Researcher: The target is the intraflagellar transport protein 25 homolog from Scleractinia, possibly just one domain of it: MFDVALSSAGATIALATSFDENHPPENIIDGSLDTFWPTTGMFPQEFIITFSALMSIGNIKLLSSNVKALSIEKSTKTEALDFEPLVDKEYEHSEGQMQRDEIKIPVTSACHLKFVIKSGFDHFVSIHNVSVDGTAVH

The starting binder is a nanobody: EVQLVESGGGLVQPGRSLTLSCAASGSIFSIGSSGWYRQAPGKQRELVAAINRRFTIYADSVKGRFTISRDNAKNSIYLQMNSLRPEDTALYYCARSSSSGGGEKYWGQGTQVTVSS

Computed backbone of the complex, before any changes:
């Protein structure tokens, strides 16, 4: 098992609906807890992580701020298409605190994960890190 | 309990500048987050800029032209709008997020900005 969502492991951000030149979406997968990607528009906002290969995954770790409702979807296609639901999360607000979530899921295959931020507790939210425990499917 | 009053709107020619102000009464404004939104006729409301304790963000359409700032002593936020375009014509609202609620926003009544020759 390794973090299959790390950019150093070959993962990429295939899509992000918000952009800030000083906080690019690649900050989500750089392995640093000190970098982040902020939303810059009205909800919903989303980003897609594409793994270097088809991966078997079972655990998603998220570090964020001010996220209220979040959906995670997956795709096994070569292209980032035909996403299906994986998990829905609702968070409680805790002013000034980061949101750390370890999302355990039944083991599944994915080439892509789509994160849909449906709502937040603030005018914008920030995603500081996503890590995914997994292994390549042979 | 929280009242937000926007000011500084008006009619200006393209390429000119305006400064919008939003003053808040009440205790939550001084430590919470604030944003500027706008709504043009027939369009959905959009986020223009927001500021919290950590950083600021801007919509793509206004980057490099608009600047959000705050003065905590005056319990106010500002939007400096430079290089105005006709597409910036809208009713501009300030909003403040509750620091302890479920993301509830308090809205002002808005100030009209019209950019036209």
């Amino acid at each position: 098992m390794f973090d299959v969502a790390l950019s150093s492991a070959g993962a990429t951000i295939a899509l992000a609906t918000s952009f800030d030149e000083n906080h690019p979406p690649e900050n989500i997968i750089d392995g640093s807890l000190d970098t982040f990607w902020p939303t810059t528009g009205m909800f919903p906002q989303e980003f897609i992580i594409t793994f270097s290969a088809l991966m078997s995954i079972g655990n998603i770790k998220l570090l964020s701020s001010n996220v209220k409702a979040l959906s995670i979807e997956k795709s096994t296609k070569t292209e980032a298409l035909d996403f299906e639901p994986l998990v829905d999360k609702e968070y409680e607000h805790s002013e000034g605190q980061m949101q750390r979530d370890e999302i355990k899921i039944p083991v599944t295959s994915a080439c892509h994960l789509k994160f849909v931020i449906k709502s937040g507790f603030d005018h914008f939210v920030s995603i500081h890190n996503v890590s995914v425990d997994g292994t390549a499917v042979h | 309990e929280v009242q937000l009053v926007e000011s500084g709107g008006g009619l200006v020619q393209p390429g000119r500048s305006l400064t919008l102000s939003c003053a808040a009464s009440g205790s939550i404004f001084s430590i919470g987050s604030s944003g500027w939104y706008r709504q043009a006729p027939g369009k959905q409301r959009e986020l223009v800029a927001a500021i919290n304790r950590r950083f600021t963000i801007y919509a793509d359409s206004v980057k490099g032209r608009f600047t959000i700032s705050r003065d905590n002593a005056k319990n106010s936020i500002y939007l400096q709008m430079n290089s105005l375009r006709p597409e910036d014509t809208a009713l501009y609202y300030c909003a403040r997020s509750s620091s302890s609620g479920g993301g509830e926003k308090y809205w002002g009544q808005g100030t009209q900005v019209t950019v036209s020759s």

Where do they meet?

Modeller: Mostly on target loops. Numbering each chain sequentially, without an antibody scheme, binder Ser33, Tyr37, Ala50, Asn52, Ser97 and Lys105 gather around target Asp122, His123 and Phe124. Binder Phe55 and Ile57 cover a patch of target Phe36, Pro38, Thr40 and Phe124, while the CDR3 backbone reaches target Lys68 and His93. All structures and binding changes here are computed predictions, not observations.

Researcher: Would you expect mutating the binder's tyrosine 58 to tryptophan to loosen its hold?

Modeller: Yes, the predicted hold loosens greatly. This CDR2 tyrosine only grazes target Thr40, yet with tryptophan the binder cannot be placed reliably. So slight a contact doesn't explain the loss. The starting design remains the current lead.

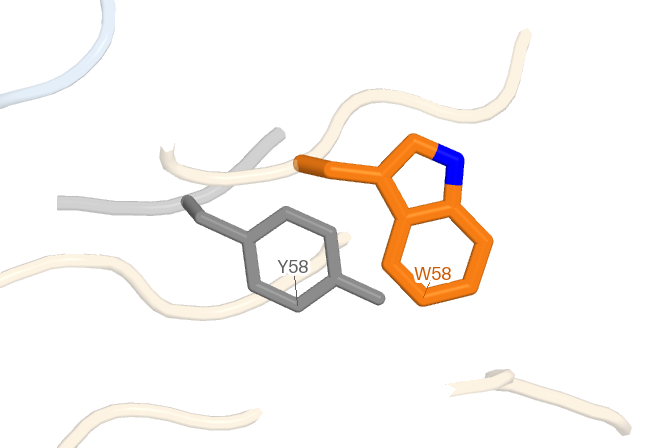
Tyrosine 58 to tryptophan is shown with the old side chain gray and the new one orange, with no target residue, otherwise blue, near enough to draw. In every panel, a dashed line is a polar contact in that particular model; some don't hold up in repeat predictions, and the text doesn't count them.

Researcher: Is isoleucine 57 to valine expected to enhance or reduce affinity?

Modeller: It is expected to enhance it, and this design becomes the current lead. Both side chains rest against target Pro38, Thr40 and Phe124 from CDR2. Valine keeps the branched hydrophobic shape with one carbon fewer and may fit more comfortably, though the unchanged partners leave that uncertain.

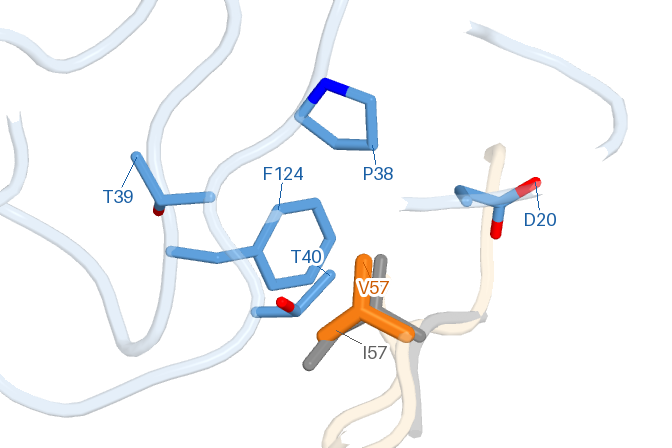
Isoleucine 57 to valine is shown with target Pro38, Thr39, Thr40 and Phe124.

Researcher: Does the design with phenylalanine 55 to lysine and serine 99 to histidine lose or gain affinity against the current lead?

Modeller: It loses a great deal of predicted affinity. In CDR2, Phe55 lies against target His23, Phe36, Pro38 and Phe124, whereas lysine keeps only the phenylalanines. The binder shifts, its Asn52 gains a hydrogen bond to target Asp122, and His99 in CDR3 forms one to target Glu95, which serine only brushed. A charge on a hydrophobic patch may outweigh those bonds, but neither mutation is tested alone.

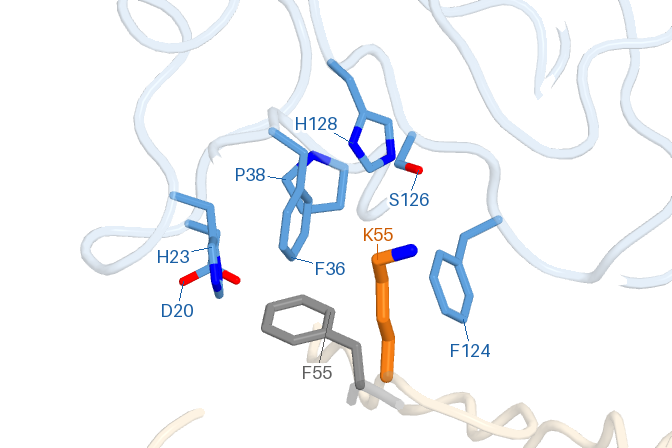
Phenylalanine 55 to lysine is shown with target His23, Phe36, Pro38 and Phe124.

Researcher: Is binding preserved with phenylalanine 55 to leucine and serine 97 to threonine?

Modeller: Predicted binding is preserved and improved, so both join the current lead. Leucine gives up target His23 but stays against Phe36, Pro38 and Phe124, a plausible nonpolar match. In CDR3, Thr97 trades serine's hydrogen bond to target His123 for packing against Asp122 and His123. The backbone of binder Gly102 also regains a hydrogen bond to target Lys68. Either mutation could be responsible.

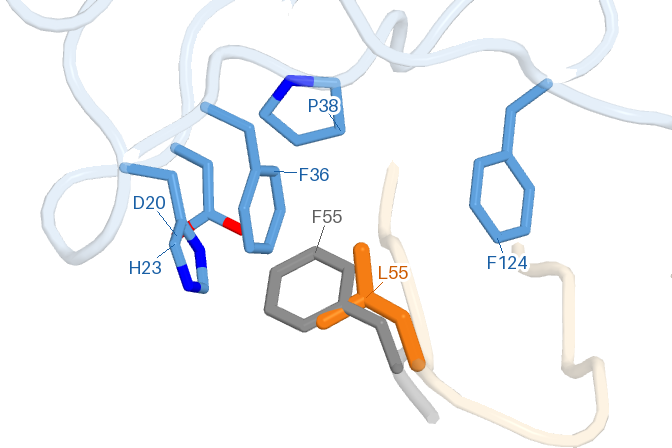
Phenylalanine 55 to leucine is shown with target His23, Phe36, Pro38 and Phe124.

Researcher: How would glycine 35 to glutamine with glycine 103 to leucine change the interaction?

Modeller: It is predicted to weaken sharply. Gly35 in CDR1 lightly touches target His123, and Gly103 in CDR3 skims target Gly120 and Phe121. The mutant has no dependable bound arrangement. Either site may lack room for a side chain or need glycine's backbone freedom.

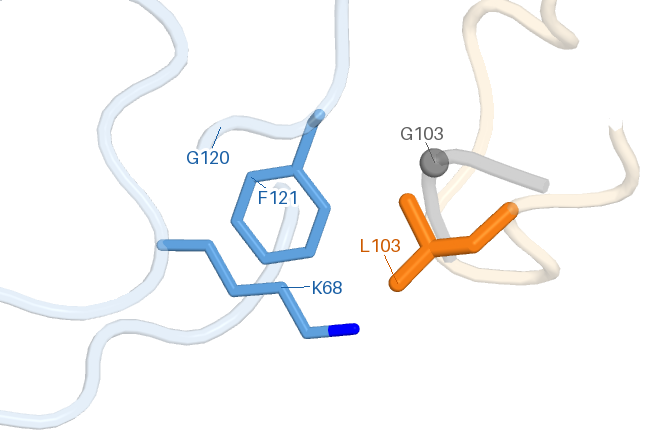
Glycine 103 to leucine is overlaid on the earlier design's pose, beside target Lys68, Gly120 and Phe121.

Researcher: Would you expect serine 33 to glutamine to loosen the hold?

Modeller: Yes, the modelled hold is far looser. Ser33 in CDR1 hydrogen-bonds to target Asp122 and, through its backbone, to His123. With glutamine, no convincing complex emerges. It is polar too, but probably too long for such close bonding.

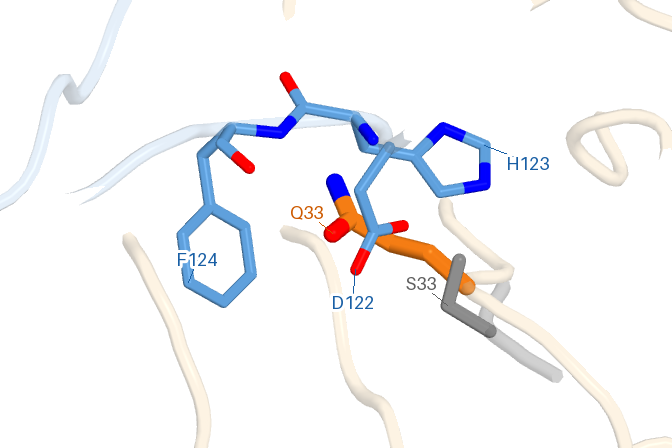
Serine 33 to glutamine is overlaid on the earlier design's pose, beside target Asp122, His123 and Phe124.

Researcher: Should serine 34 to alanine with glycine 35 to leucine enhance or reduce affinity?

Modeller: The pair is expected to reduce it severely. Both original CDR1 residues just reach target His123, and the mutant's placement is uncertain. Both designs that enlarge Gly35 fare badly, suggesting tight space there, although each carries a second mutation.

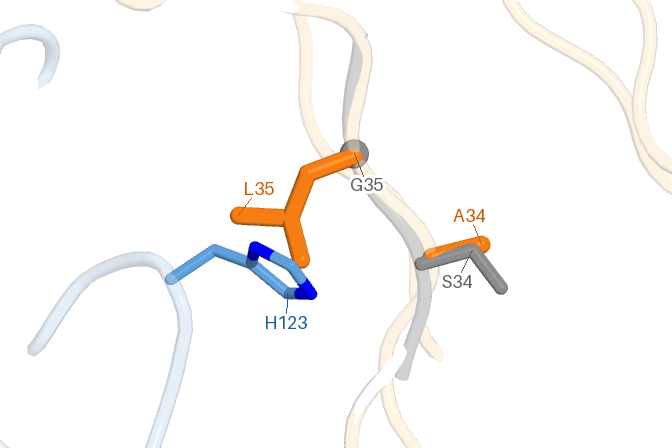
Glycine 35 to leucine and serine 34 to alanine are overlaid on the earlier design's pose, beside target His123.

Researcher: Is affinity lost or gained with asparagine 52 to glutamate and serine 100 to asparagine?

Modeller: Much of the predicted affinity is lost. Asn52 in CDR2 hydrogen-bonds to target Asp122 and leans on Phe124, while Ser100 in CDR3 has no consistent partner. The mutant cannot be positioned with confidence. Repulsion between glutamate and target Asp122 is a reasonable guess, though the pairing prevents a firm assignment.

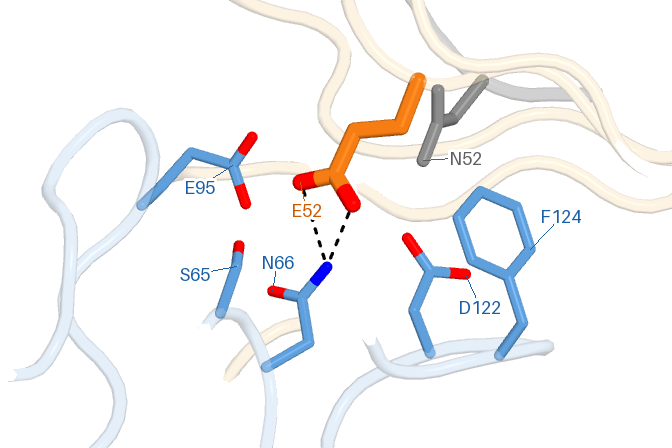
Asparagine 52 to glutamate is shown with target Ser65, Asn66, Glu95, Asp122 and Phe124.

Researcher: Is binding preserved with alanine 50 to tryptophan?

Modeller: No, computed binding falls steeply. Alanine's methyl group in CDR2 nestles against target His123 and Phe124. Tryptophan leaves no trustworthy fit, probably because its large ring system cannot share that space.

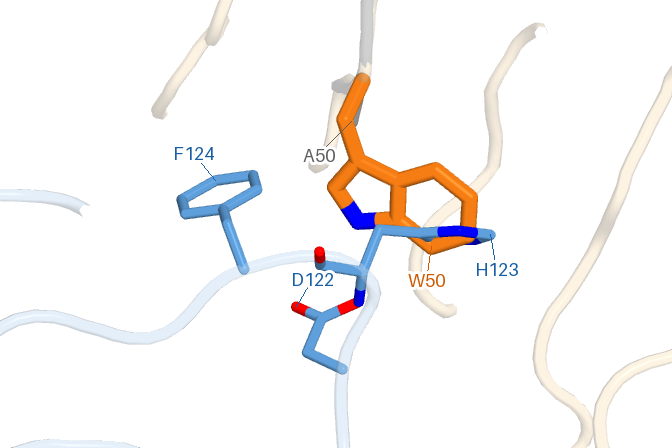
Alanine 50 to tryptophan is overlaid on the earlier design's pose, beside target Asp122, His123 and Phe124.

Researcher: How would alanine 50 to glutamine change the interaction?

Modeller: It would greatly weaken the predicted interaction. Alanine's packing against target His123 and Phe124 again gives way to an uncertain placement. Since a flexible polar replacement fails along with an aromatic one, size is the likely limit.

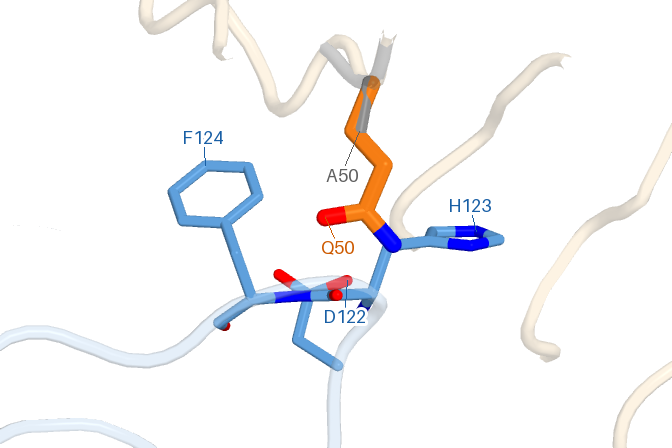
Alanine 50 to glutamine is overlaid on the earlier design's pose, beside target Asp122, His123 and Phe124.

Researcher: Would arginine 54 to glutamine with serine 99 to lysine loosen the hold?

Modeller: Yes, it is predicted to loosen. Arg54 in CDR2 brushes target Ser65 and Met98, whereas glutamine finds no lasting contact. Binder Ser99 grazes target His93 and Glu95, and lysine only grazes Glu95, forming no salt bridge despite its charge. Binder Thr97 gains a hydrogen bond to target Asp122. These changes don't clearly explain the decline.

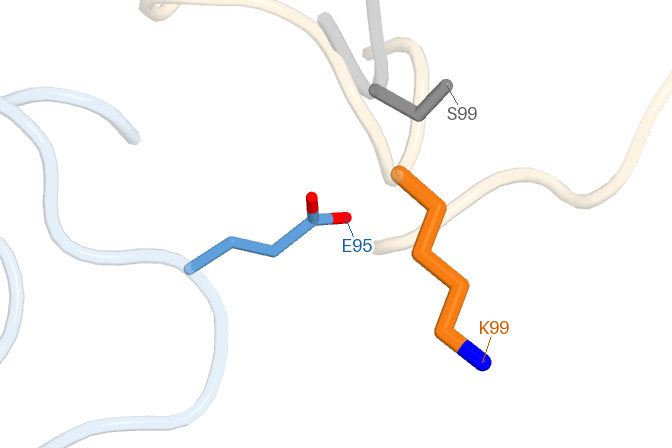
Serine 99 to lysine is shown with target Glu95.

Researcher: Is glycine 103 to tryptophan expected to be affinity-enhancing or affinity-reducing?

Modeller: It is expected to be strongly reducing. Where glycine skims target Gly120 and Phe121, tryptophan lies against His93 and Glu95 and hydrogen-bonds to His93. Binder Lys63 swaps its hydrogen bond to the target's Phe19 backbone for a salt bridge with Asp20, and binder Gly102 loses its bond to target Lys68. The added contacts seem to come at the cost of the loop's seating.

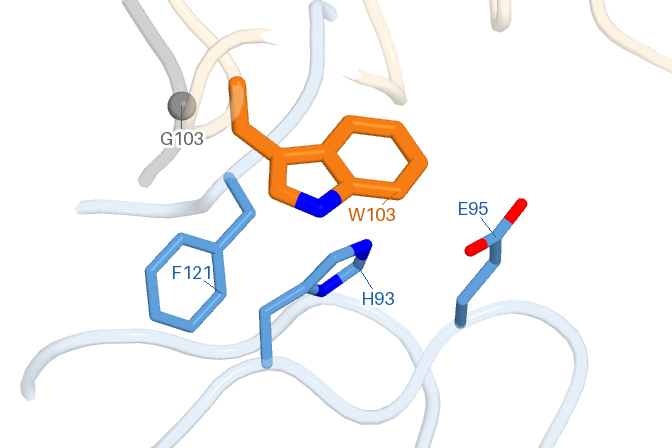
Glycine 103 to tryptophan is shown with the old binder overlaid on the new pose, beside target His93, Glu95 and Phe121.

Researcher: Does arginine 54 to asparagine with alanine 59 to histidine lose or gain affinity?

Modeller: That design loses predicted affinity. In CDR2, asparagine drops arginine's faint contacts with target Ser65 and Met98, while histidine, like alanine, scarcely reaches target Thr40. Binder Lys63 loses its bond to the target's Phe19 backbone. Both designs lacking Arg54 decline, so it may matter more than its contacts suggest, but neither isolates it.

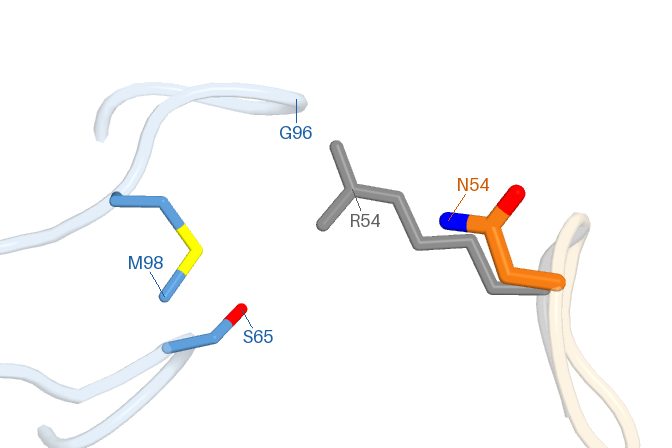
Arginine 54 to asparagine is shown with target Ser65, Gly96 and Met98.

Researcher: Is binding preserved with glycine 102 to tryptophan and glycine 103 to isoleucine?

Modeller: No, modelled binding is much reduced. Binder position 102 loses its backbone hydrogen bond to target Lys68, and the tryptophan merely brushes target His93. Ile103 packs against target Phe121 and Asp122, more contact than glycine makes. This stretch of CDR3 may need flexibility more than hydrophobic surface.

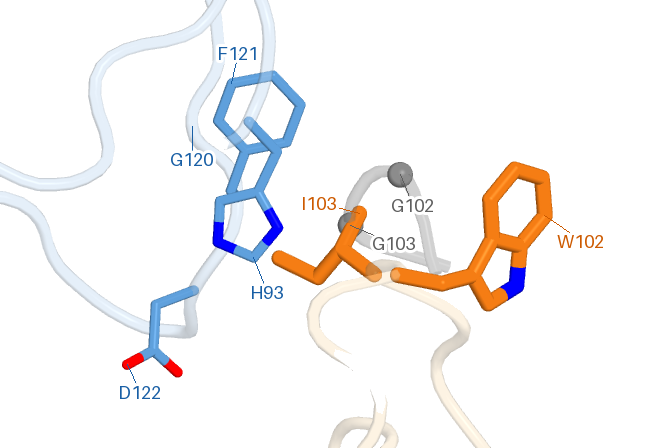
Glycine 103 to isoleucine and glycine 102 to tryptophan are shown with target His93, Gly120, Phe121 and Asp122.

Researcher: How would valine 57 to methionine change the interaction?

Modeller: It is predicted to weaken greatly. In the current lead, valine sits against target Pro38 and Phe124. Methionine meets Thr40 and Phe124 instead, and binder Leu55 also loses target Pro38. A salt bridge from binder Lys63 to target Asp20 appears, and binder Ser99 packs and hydrogen-bonds with target Glu95, but these don't compensate. With valine also ahead of isoleucine, this spot appears to prefer a compact side chain.

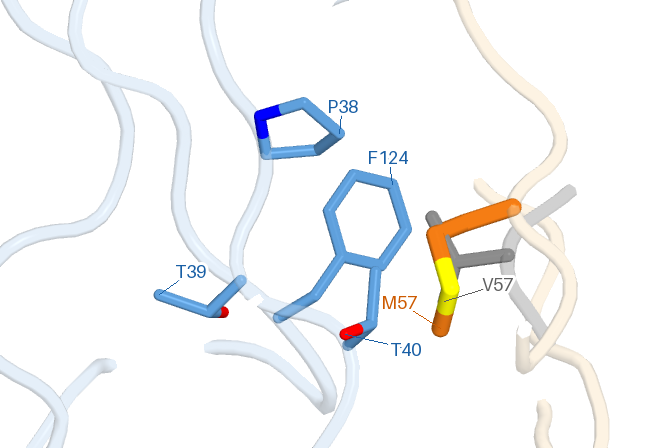
Valine 57 to methionine is shown with target Pro38, Thr39, Thr40 and Phe124.

Researcher: Would you expect serine 34 to methionine with serine 99 to arginine to loosen the hold?

Modeller: No, the predicted hold tightens, and both join the current lead. Arg99 replaces serine's glancing contacts with target His93 and Glu95 by packing against Glu95 and forming a salt bridge with it. Met34, like serine, hardly touches target His123, though binder Ser33 gains a hydrogen bond to that residue. Arginine's long reach and broad charged group may engage the carboxylate better than lysine does, but methionine could contribute too.

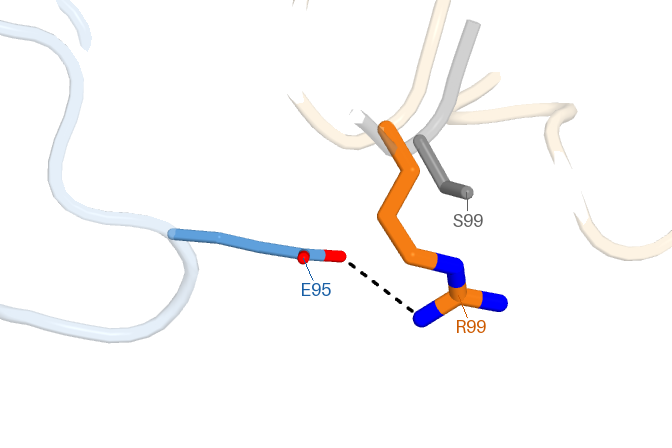
Serine 99 to arginine is shown with target Glu95.

Researcher: Which design is best overall?

Modeller: That one, with predicted binding far better than at the start. It carries serine 34 to methionine, phenylalanine 55 to leucine, isoleucine 57 to valine, serine 97 to threonine and serine 99 to arginine, and its interface is modelled with confidence. Its sequence is: EVQLVESGGGLVQPGRSLTLSCAASGSIFSIGSMGWYRQAPGKQRELVAAINRRLTVYADSVKGRFTISRDNAKNSIYLQMNSLRPEDTALYYCARTSRSGGGEKYWGQGTQVTVSS

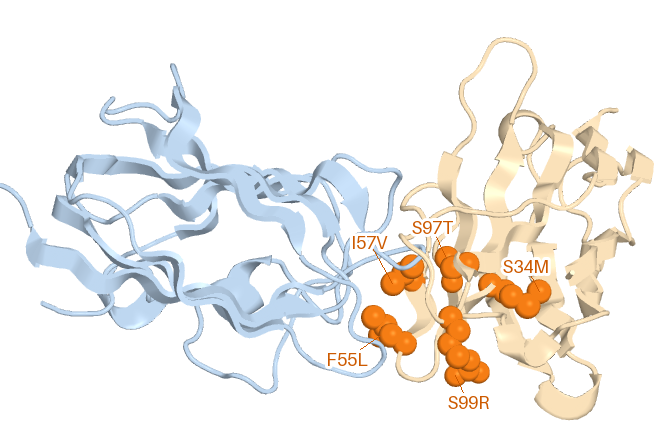
The whole final complex is shown with the target pale blue, the binder pale orange and side chains that differ from the start as orange spheres.

Researcher: What does this target want from a binder?

Modeller: The predictions favor a close fit around target Asp122, His123 and Phe124. The binder supplies short hydrogen-bonding side chains at Ser33 and Asn52, a tiny one at Ala50, and packing from Tyr37, Thr97 and Lys105. On the patch formed by target Phe36, Pro38 and Phe124, they favor modest hydrophobic residues, binder Leu55 and Val57. In CDR3, they favor Arg99 facing target Glu95, followed by a glycine-rich stretch whose backbone bonds to target His93 and Lys68. Of the retained mutations, only valine's benefit is shown on its own.

The predictions argue against enlarging binder positions 33, 50 or 103, and against methionine at 57 or tryptophan at 58. Less directly, the paired mutations warn against bulk at 35 or 102, a negative charge at 52, a positive charge at 55 and removing Arg54. Extra contacts appear to be a poor trade when they disturb the existing fit.